# A minibinder against a VAC14-like protein

The starting design is a helical minibinder of 86 residues that lays two helices against a mostly helical surface of the VAC14-like protein from Mesangiospermae. All structures and outcomes here come from modeling, so every statement about binding is a prediction and not a measurement.

Target sequence, possibly a single domain: MADAFTALPAAVLRNLADKLYEKRKNAALEVEGIVKQLTVAGDHDKISAVIKLLVHDFTYSSQANHRKGGLIGLAAATVGLSSEASQHLEVCI

Starting binder: NEEEEIEMLYEFILYVLLNMKEEIQVIVDDDDDDDEDVKELKKSVKKSLKKIRKFIKKSSSSSSKKRKAQRSLMLDIIDIMLKYLD

Backbone model:
């Protein structure tokens, strides 16, 4: 079974906690894409691992940049969980 | 099956929204409104919440009573967070 670290690339995790908002935002977009792929695959174990990682290692952190990264990362993960219908419509055109 | 998949997605979304609400309250309470880093964070999170709200509202009206209750709760939580981010 893959651990929480393998659920998100190391570079994504580093950038998600970066002091620069642009790096945090770009990392969150990667999280969105990853979670979207996991949702399409129905891989609920990996989805759970990603969410727990963001909550536990980021939003519960004593470091403000980690908490900011956690917030935008969770928002992106949730968009990834929910975006399939809208992207399906674009493909049909 | 499809109903089981939707149920799992709703449980994940609700869990995440509750954790986001908690963190938004901390950030808003401690924010300097002039901090550009915080302004951009709020803007990005607000955009994401509006996308999530749209998805939840598009859910089928043929949903079970339980799923309708979950949807209503998620919408309430999202609206609370959006007010904090204004």
């Amino acid at each position: 079974m893959a651990d929480a670290f393998t659920a998100l690339p190391a570079a994504v995790l580093r950038n998600l906690a970066d002091k620069l908002y642009e790096k945090r935002k770009n990392a969150a977009l990667e999280v969105e894409g990853i979670v979207k792929q996991l949702t399409v695959a129905g891989d609920h174990d990996k989805i759970s691992a990603v969410i727990k990682l963001l909550v536990h290692d980021f939003t519960y952190s004593s470091q403000a940049n980690h908490r900011k990264g956690g917030l935008i990362g969770l928002a992106a993960a949730t968009v990834g969980l929910s975006s399939e219908a809208s992207q399906h419509l674009e493909v049909c055109i | 099956n499809e109903e089981e998949e939707i149920e799992m997605l709703y449980e994940f979304i609700l869990y995440v929204l509750l954790n986001m609400k908690e963190e938004i309250q901390v950030i808003v309470d401690d924010d300097d409104d002039d901090d550009e880093d915080v302004k951009e964070l709020k803007k990005s999170v607000k955009k994401s919440l509006k996308k999530i709200r749209k998805f939840i509202k598009k859910s089928s009206s043929s949903s079970s009573k339980k799923r309708k209750a979950q949807r209503s709760l998620m919408l309430d939580i999202i609206d609370i967070m959006l007010k904090y981010l204004d």

On binder helix 1, Glu5 hydrogen-bonds to target His44, while Phe12, Tyr15 and Val16 gather around target Ile51. Farther along, Met20 rests against target Leu71, Leu74 and Ala75, and Glu23 forms a salt bridge with target Arg67.

On helix 2, Asp37 pairs with target Arg24 and Lys68. Leu41 and Val45 meet target Leu71, Ile52 covers target Thr78 and Val79, and Phe55 lies on target Ser82. This design is the current lead at the outset, and every swap is made in the binder.

## Variant 1: F12K and E40V

With F12K and E40V, the design performs about like the current lead in silico. Lys12 keeps the ring's contacts with target His44, Ile47 and Ile51 and hydrogen-bonds to target Ser48, so its long carbon chain may partly substitute for phenylalanine. Val40 touches target Tyr21, as glutamate did. Neither swap is kept.

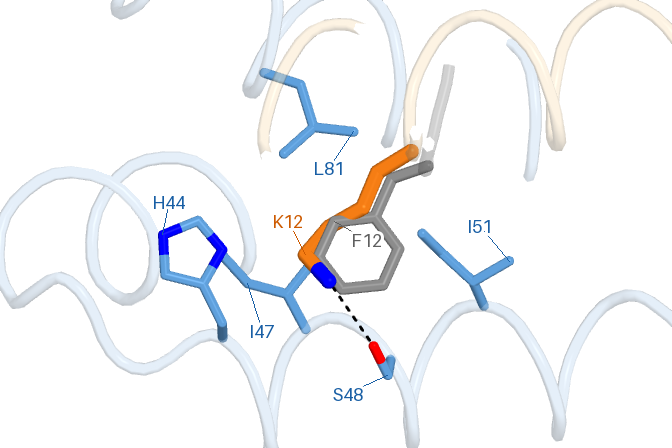
F12K beside target His44, Ile47, Ser48 and Ile51, with the old side chain gray, the new one orange and target residues blue. Here and below, any dashes link polar atoms that lie close in one sampled model; the text follows the consensus of the predictions, so the two can differ.

## Variant 2: M8I and F55N

The calculation strongly disfavors M8I with F55N, and both are dropped. In the lead, Met8 touches target His44 and Phe55 covers target Ser82, but the variant cannot be placed reliably. Trading a broad ring for a small amide may remove useful packing, although isoleucine could also contribute.

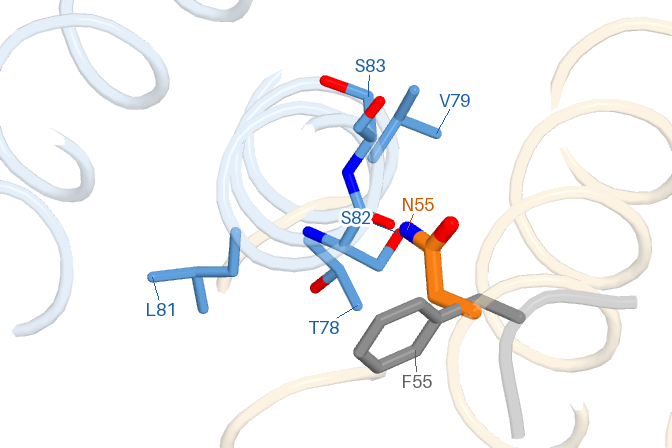
F55N overlaid on the lead's pose, near target Val79, Ser82 and Ser83.

## Variant 3: V16Y and I52T

V16Y and I52T underperform by a wide margin in silico. No dependable pose emerges. Tyrosine may be too large for Val16's place against target Ile51 and Leu74, while threonine offers less nonpolar surface than Ile52 to target Thr78 and Val79. The lead stands.

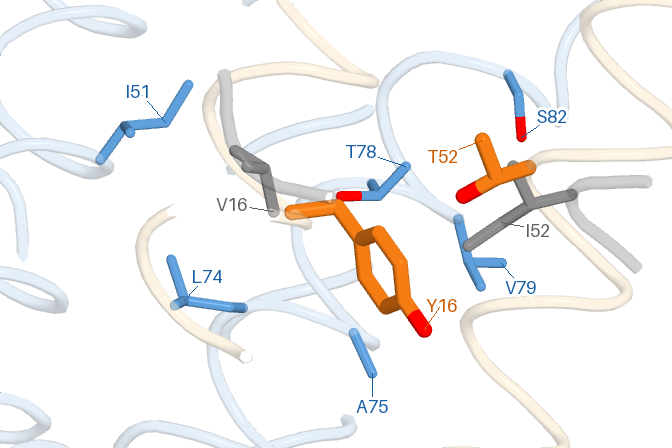
V16Y and I52T laid onto the lead's pose, with target Ile51, Leu74, Thr78 and Val79.

## Variant 4: E23A and L41D

E23A with L41D is neither favored nor disfavored by the calculation. Ala23 gives up the salt bridge to target Arg67. Asp41 loses leucine's contact with target Leu71 but stays against target Lys68, reaches Tyr21 and pairs with Arg24. Binder Asp35 also pairs with target Lys68, so new charge interactions may offset the losses. The lead is unchanged.

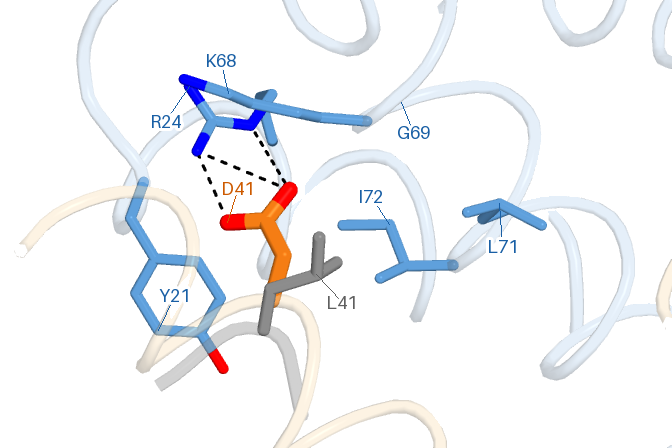
L41D among target Tyr21, Arg24, Lys68 and Leu71.

## Variant 5: E5Q and K58W

Combining E5Q and K58W makes little difference in silico, and neither is retained. Gln5 still touches target His44 but loses the hydrogen bond. Where Lys58 only grazed target Leu89, tryptophan lies against target Gln87 and Val91. These added contacts at the edge of the site bring no net gain.

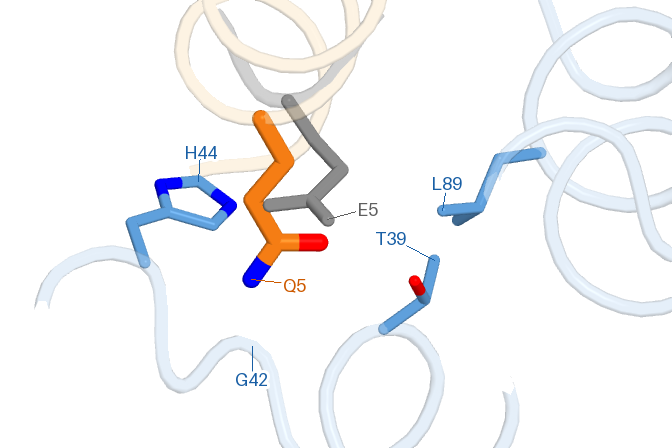
E5Q near target Thr39, Gly42 and His44.

## Variant 6: E40T and F55L

The pair E40T and F55L is heavily disfavored by the calculation and discarded. The original residues meet target Tyr21 and Ser82, respectively, and their replacements cannot be positioned with confidence. Since position 40 has accepted valine, which resembles threonine in shape, suspicion falls on losing the ring at 55.

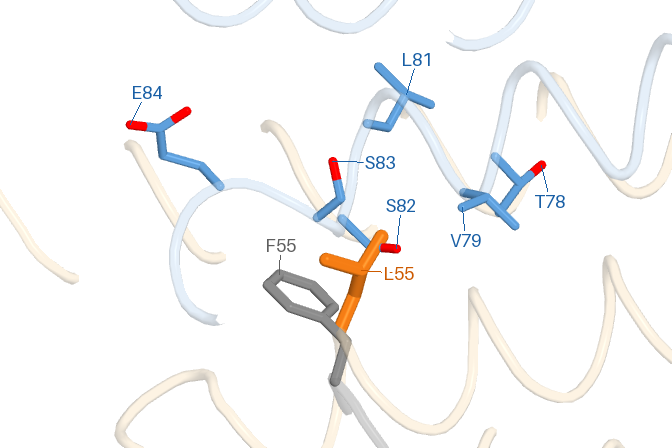
F55L superimposed on the lead's pose, beside target Val79, Ser82 and Ser83.

## Variant 7: F12V and E40Y

F12V plus E40Y comes out roughly level with the current lead in silico. Val12 retains only a faint touch on target Ile51, whereas Tyr40 extends from target Tyr21 to Lys25 and Ile72. The binder shifts, bringing its Leu9 against target His44 and Ile47, which may compensate for the missing phenylalanine. Neither swap carries forward.

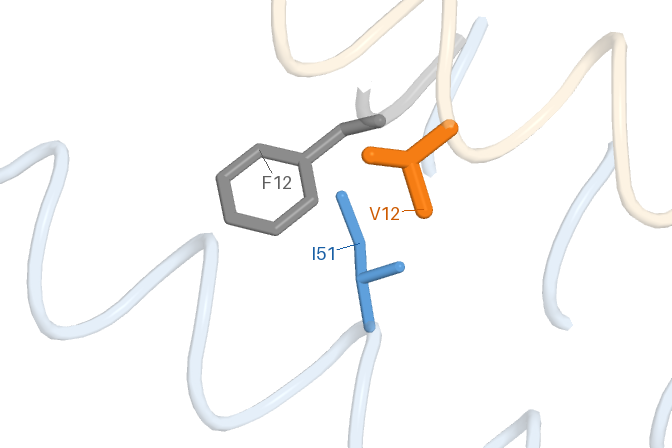
F12V near target Ile51, with the old binder laid onto the new pose.

## Variant 8: M8K and I52M

The calculation is about indifferent to M8K and I52M, so the lead stays. Lys8 preserves the contact with target His44, and Met52 still covers target Thr78 and Val79. Position 52 appears able to accept a different shape when the side chain remains sizable and nonpolar.

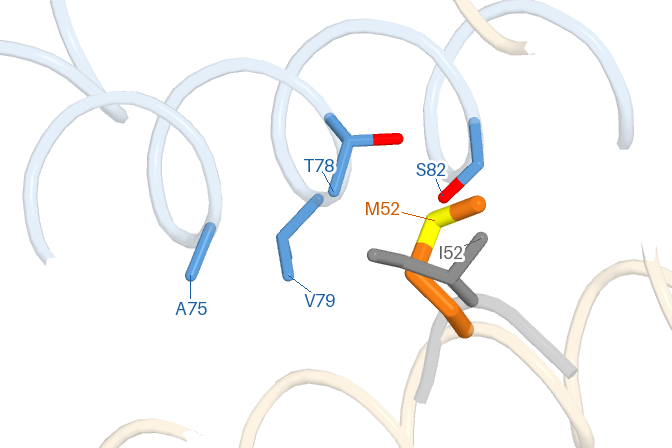
I52M with target Ala75, Thr78, Val79 and Ser82.

## Variant 9: Y15D and M20L

Together, Y15D and M20L underperform in silico and are set aside. Asp15 scarcely reaches target Ile51, which tyrosine covered, while Leu20 keeps methionine's contacts with target Leu71, Leu74 and Ala75. Replacing a ring with a charge beside a hydrophobic residue is the likelier cost, though binder Glu23 also loses its salt bridge to target Arg67.

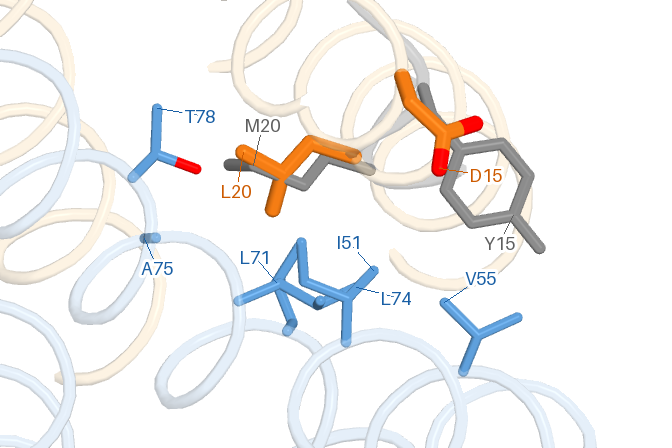
M20L and Y15D with target Ile51, Leu71, Leu74 and Ala75.

## Variant 10: E40N and F55D

E40N with F55D falls far below the current lead in silico and is not adopted. There is no trustworthy pose to show what becomes of the contacts with target Tyr21 and Ser82. Aspartate is small and costly to remove from water, making it a plausible poor substitute for Phe55.

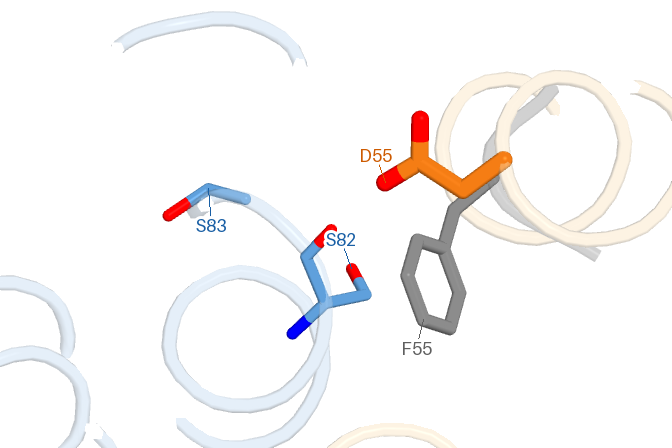
F55D placed on the lead's pose, next to target Ser82 and Ser83.

## Variant 11: N19H and D31E

N19H and D31E are favored by the calculation, and this variant becomes the current lead. His19 keeps asparagine's contact with target Val55 and adds packing and a hydrogen bond with target Tyr60. Binder Glu22 hydrogen-bonds to the same tyrosine.

In a binder loop, Asp31 had no steady partner, and Glu31 only brushes target Arg67. The longer reach at position 19 therefore seems the better explanation, although the swaps are not tested separately.

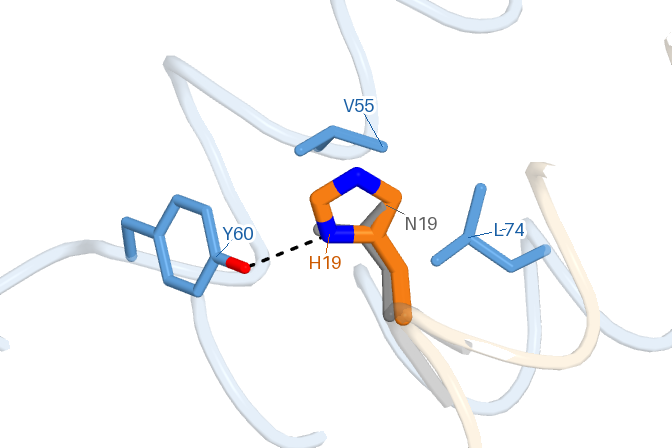
N19H with target Val55, Tyr60 and Leu74.

## Variant 12: H19V and M20L

H19V with M20L roughly matches the new lead in silico. Val19 makes only glancing contacts with target Val55, Thr59, Tyr60 and Leu74, and Leu20 keeps methionine's partners. The hydrogen bonds to target Tyr60 and the salt bridge to target Arg67 disappear. The contacts do not explain the tie, which cautions against treating those bonds as essential. His19 and Met20 stay.

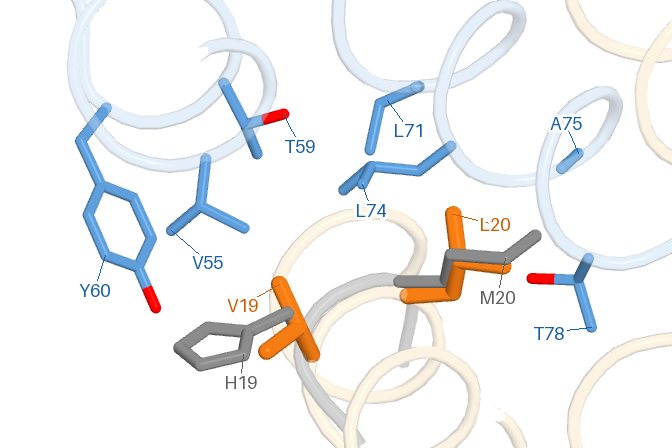
M20L and H19V beside target Val55, Tyr60, Leu71 and Leu74.

## Variant 13: E40R and L41Y

In silico, E40R and L41Y underperform severely, leaving the lead in place. Glu40 meets target Tyr21 and Leu41 lies by target Lys68, but the variant has no reliable placement. Arginine may be repelled by target Arg24 and Lys68, and tyrosine may crowd a spot that accepted the smaller aspartate.

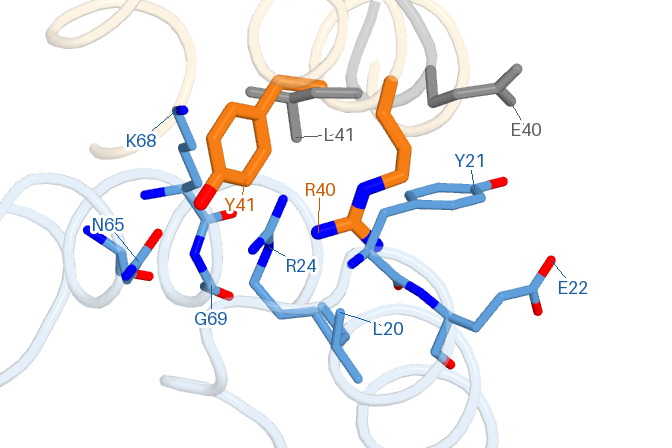
L41Y and E40R overlaid on the lead's pose, near target Tyr21, Arg24 and Lys68.

## Variant 14: I6Y and I24S

I6Y and I24S are sharply disfavored by the calculation and are not kept. These isoleucines sit toward opposite ends of helix 1, Ile6 against target His88 and Leu89, and Ile24 against target Leu71. Without a credible pose, crowding by tyrosine and lost hydrophobic packing with serine both remain possible causes.

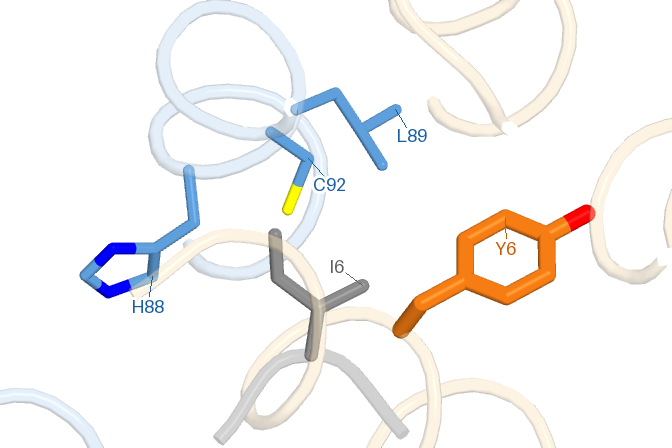
I6Y laid onto the lead's pose, with target His88, Leu89 and Cys92.

## Variant 15: V16F and R71W

The variant carrying V16F and R71W greatly underperforms in silico and is dropped. Binder position 71, on helix 3, has no stable target contact before or after. Phe16 keeps target Ile51 and Leu74 and adds Ala77, Thr78 and Leu81, but binder Ile6, Ile13 and His19 lose target His88, Thr78 and Tyr60, respectively.

The ring may wedge helix 1 away from its other partners, in keeping with the V16Y variant. An effect of tryptophan on the binder's fold cannot be excluded.

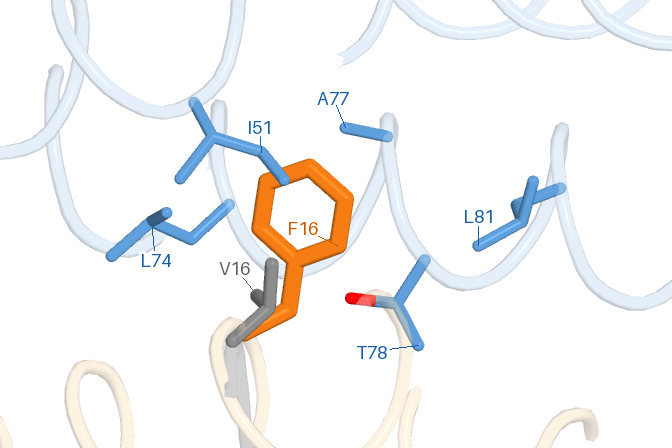
V16F among target Ile51, Leu74, Ala77, Thr78 and Leu81.

## Variant 16: M20Y and I52T

The calculation disfavors M20Y with I52T by a large margin, so the lead holds. The bound arrangement is uncertain. Rigid tyrosine may not fit where Met20 meets target Leu71, Leu74 and Ala75. Threonine again puts a small polar group in Ile52's place by target Thr78 and Val79, but both of its appearances come with another suspect swap.

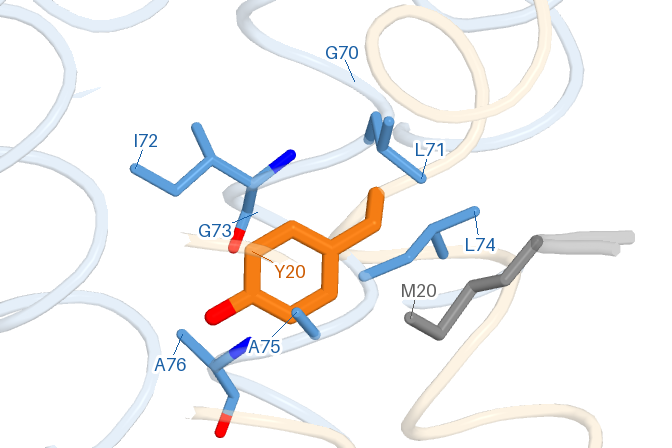
M20Y superimposed on the lead's pose, near target Leu71, Leu74 and Ala75.

## Variant 17: E40N and F55D

Repeated on the current lead, E40N and F55D again underperform drastically in silico and are discarded. In this lead, Glu40 touches target Tyr21 and Phe55 spans target Ser82, Ser83 and Ser86. Like every other variant lacking that ring, this one yields no convincing pose.

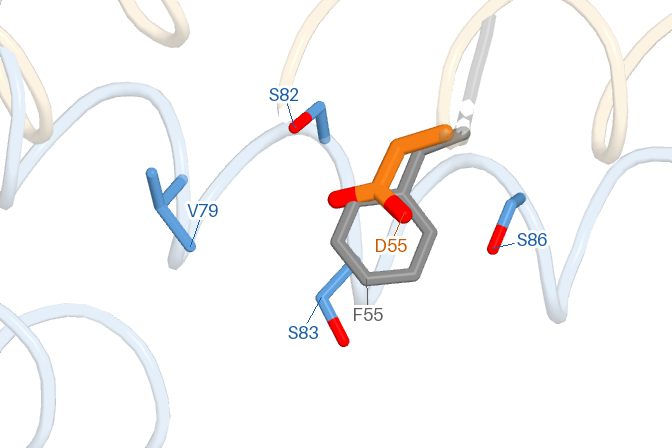
F55D set onto the lead's pose, beside target Ser82, Ser83 and Ser86.

## Variant 18: E40N and V45L

E40N with V45L outperforms the current lead in silico, and both swaps are kept. Asn40 maintains the contact with target Tyr21, while the longer Leu45 holds target Leu71 and adds Ile72. Binder His19 moves its hydrogen bond from target Tyr60 to Thr59, and binder Glu22 loses its bond to that tyrosine.

Fuller hydrophobic packing at 45 is a plausible reason, though Asn40 may contribute. Its presence here also points to F55D as the main liability in the earlier pairings.

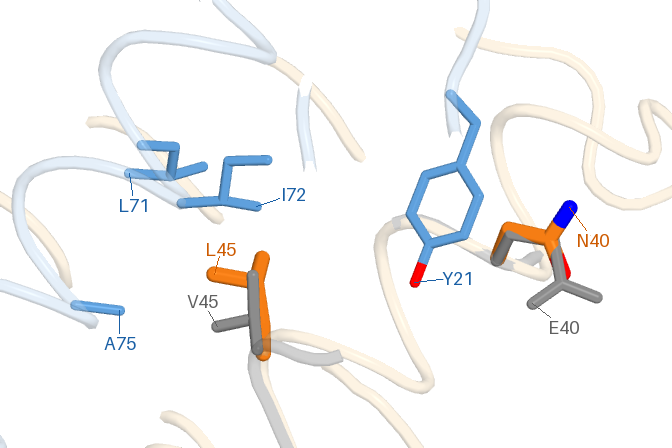
V45L and E40N with target Tyr21, Leu71, Ile72 and Ala75.

## The final design

Variant 18 is the best design overall, carrying N19H, D31E, E40N and V45L. The calculation favors it over the start, and its interface is predicted with confidence.

Final binder: NEEEEIEMLYEFILYVLLHMKEEIQVIVDDEDDDDEDVKNLKKSLKKSLKKIRKFIKKSSSSSSKKRKAQRSLMLDIIDIMLKYLD

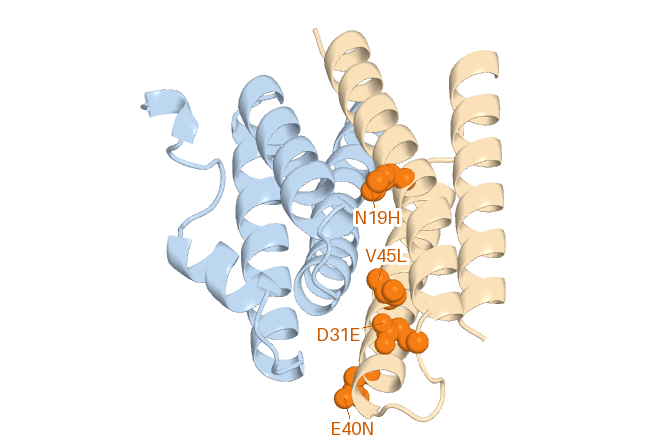
The final complex, with the target pale blue, the binder pale orange and side chains that differ from the start as orange spheres.

## What this target wants from a binder

The predictions favor two helices that spread closely fitted nonpolar side chains over target Ile51, Leu71, Ile72, Leu74, Thr78 and Val79. Because the swaps come in pairs, preferences at single positions are inferences.

On binder helix 1, the favored pattern is isoleucine at 6 and 24, tyrosine at 15, compact valine at 16, and methionine or leucine at 20. Histidine at 19 reaches target Thr59 and Tyr60, though a variant with valine fares similarly. On helix 2, the predictions favor leucine at 45, isoleucine or methionine at 52 and, most consistently, phenylalanine at 55. Asp37 supplies a negative charge opposite target Arg24 and Lys68, although it is never varied.

Binder positions 5, 12, 23 and 58 appear more forgiving, and position 40 accepts several uncharged residues. The predictions argue against aromatic rings at 6, 16, 20 and 41, small polar residues at 24 and 52, aspartate at 15, arginine at 40, and the loss of Phe55. They favor added bulk only where the surrounding packing can accommodate it.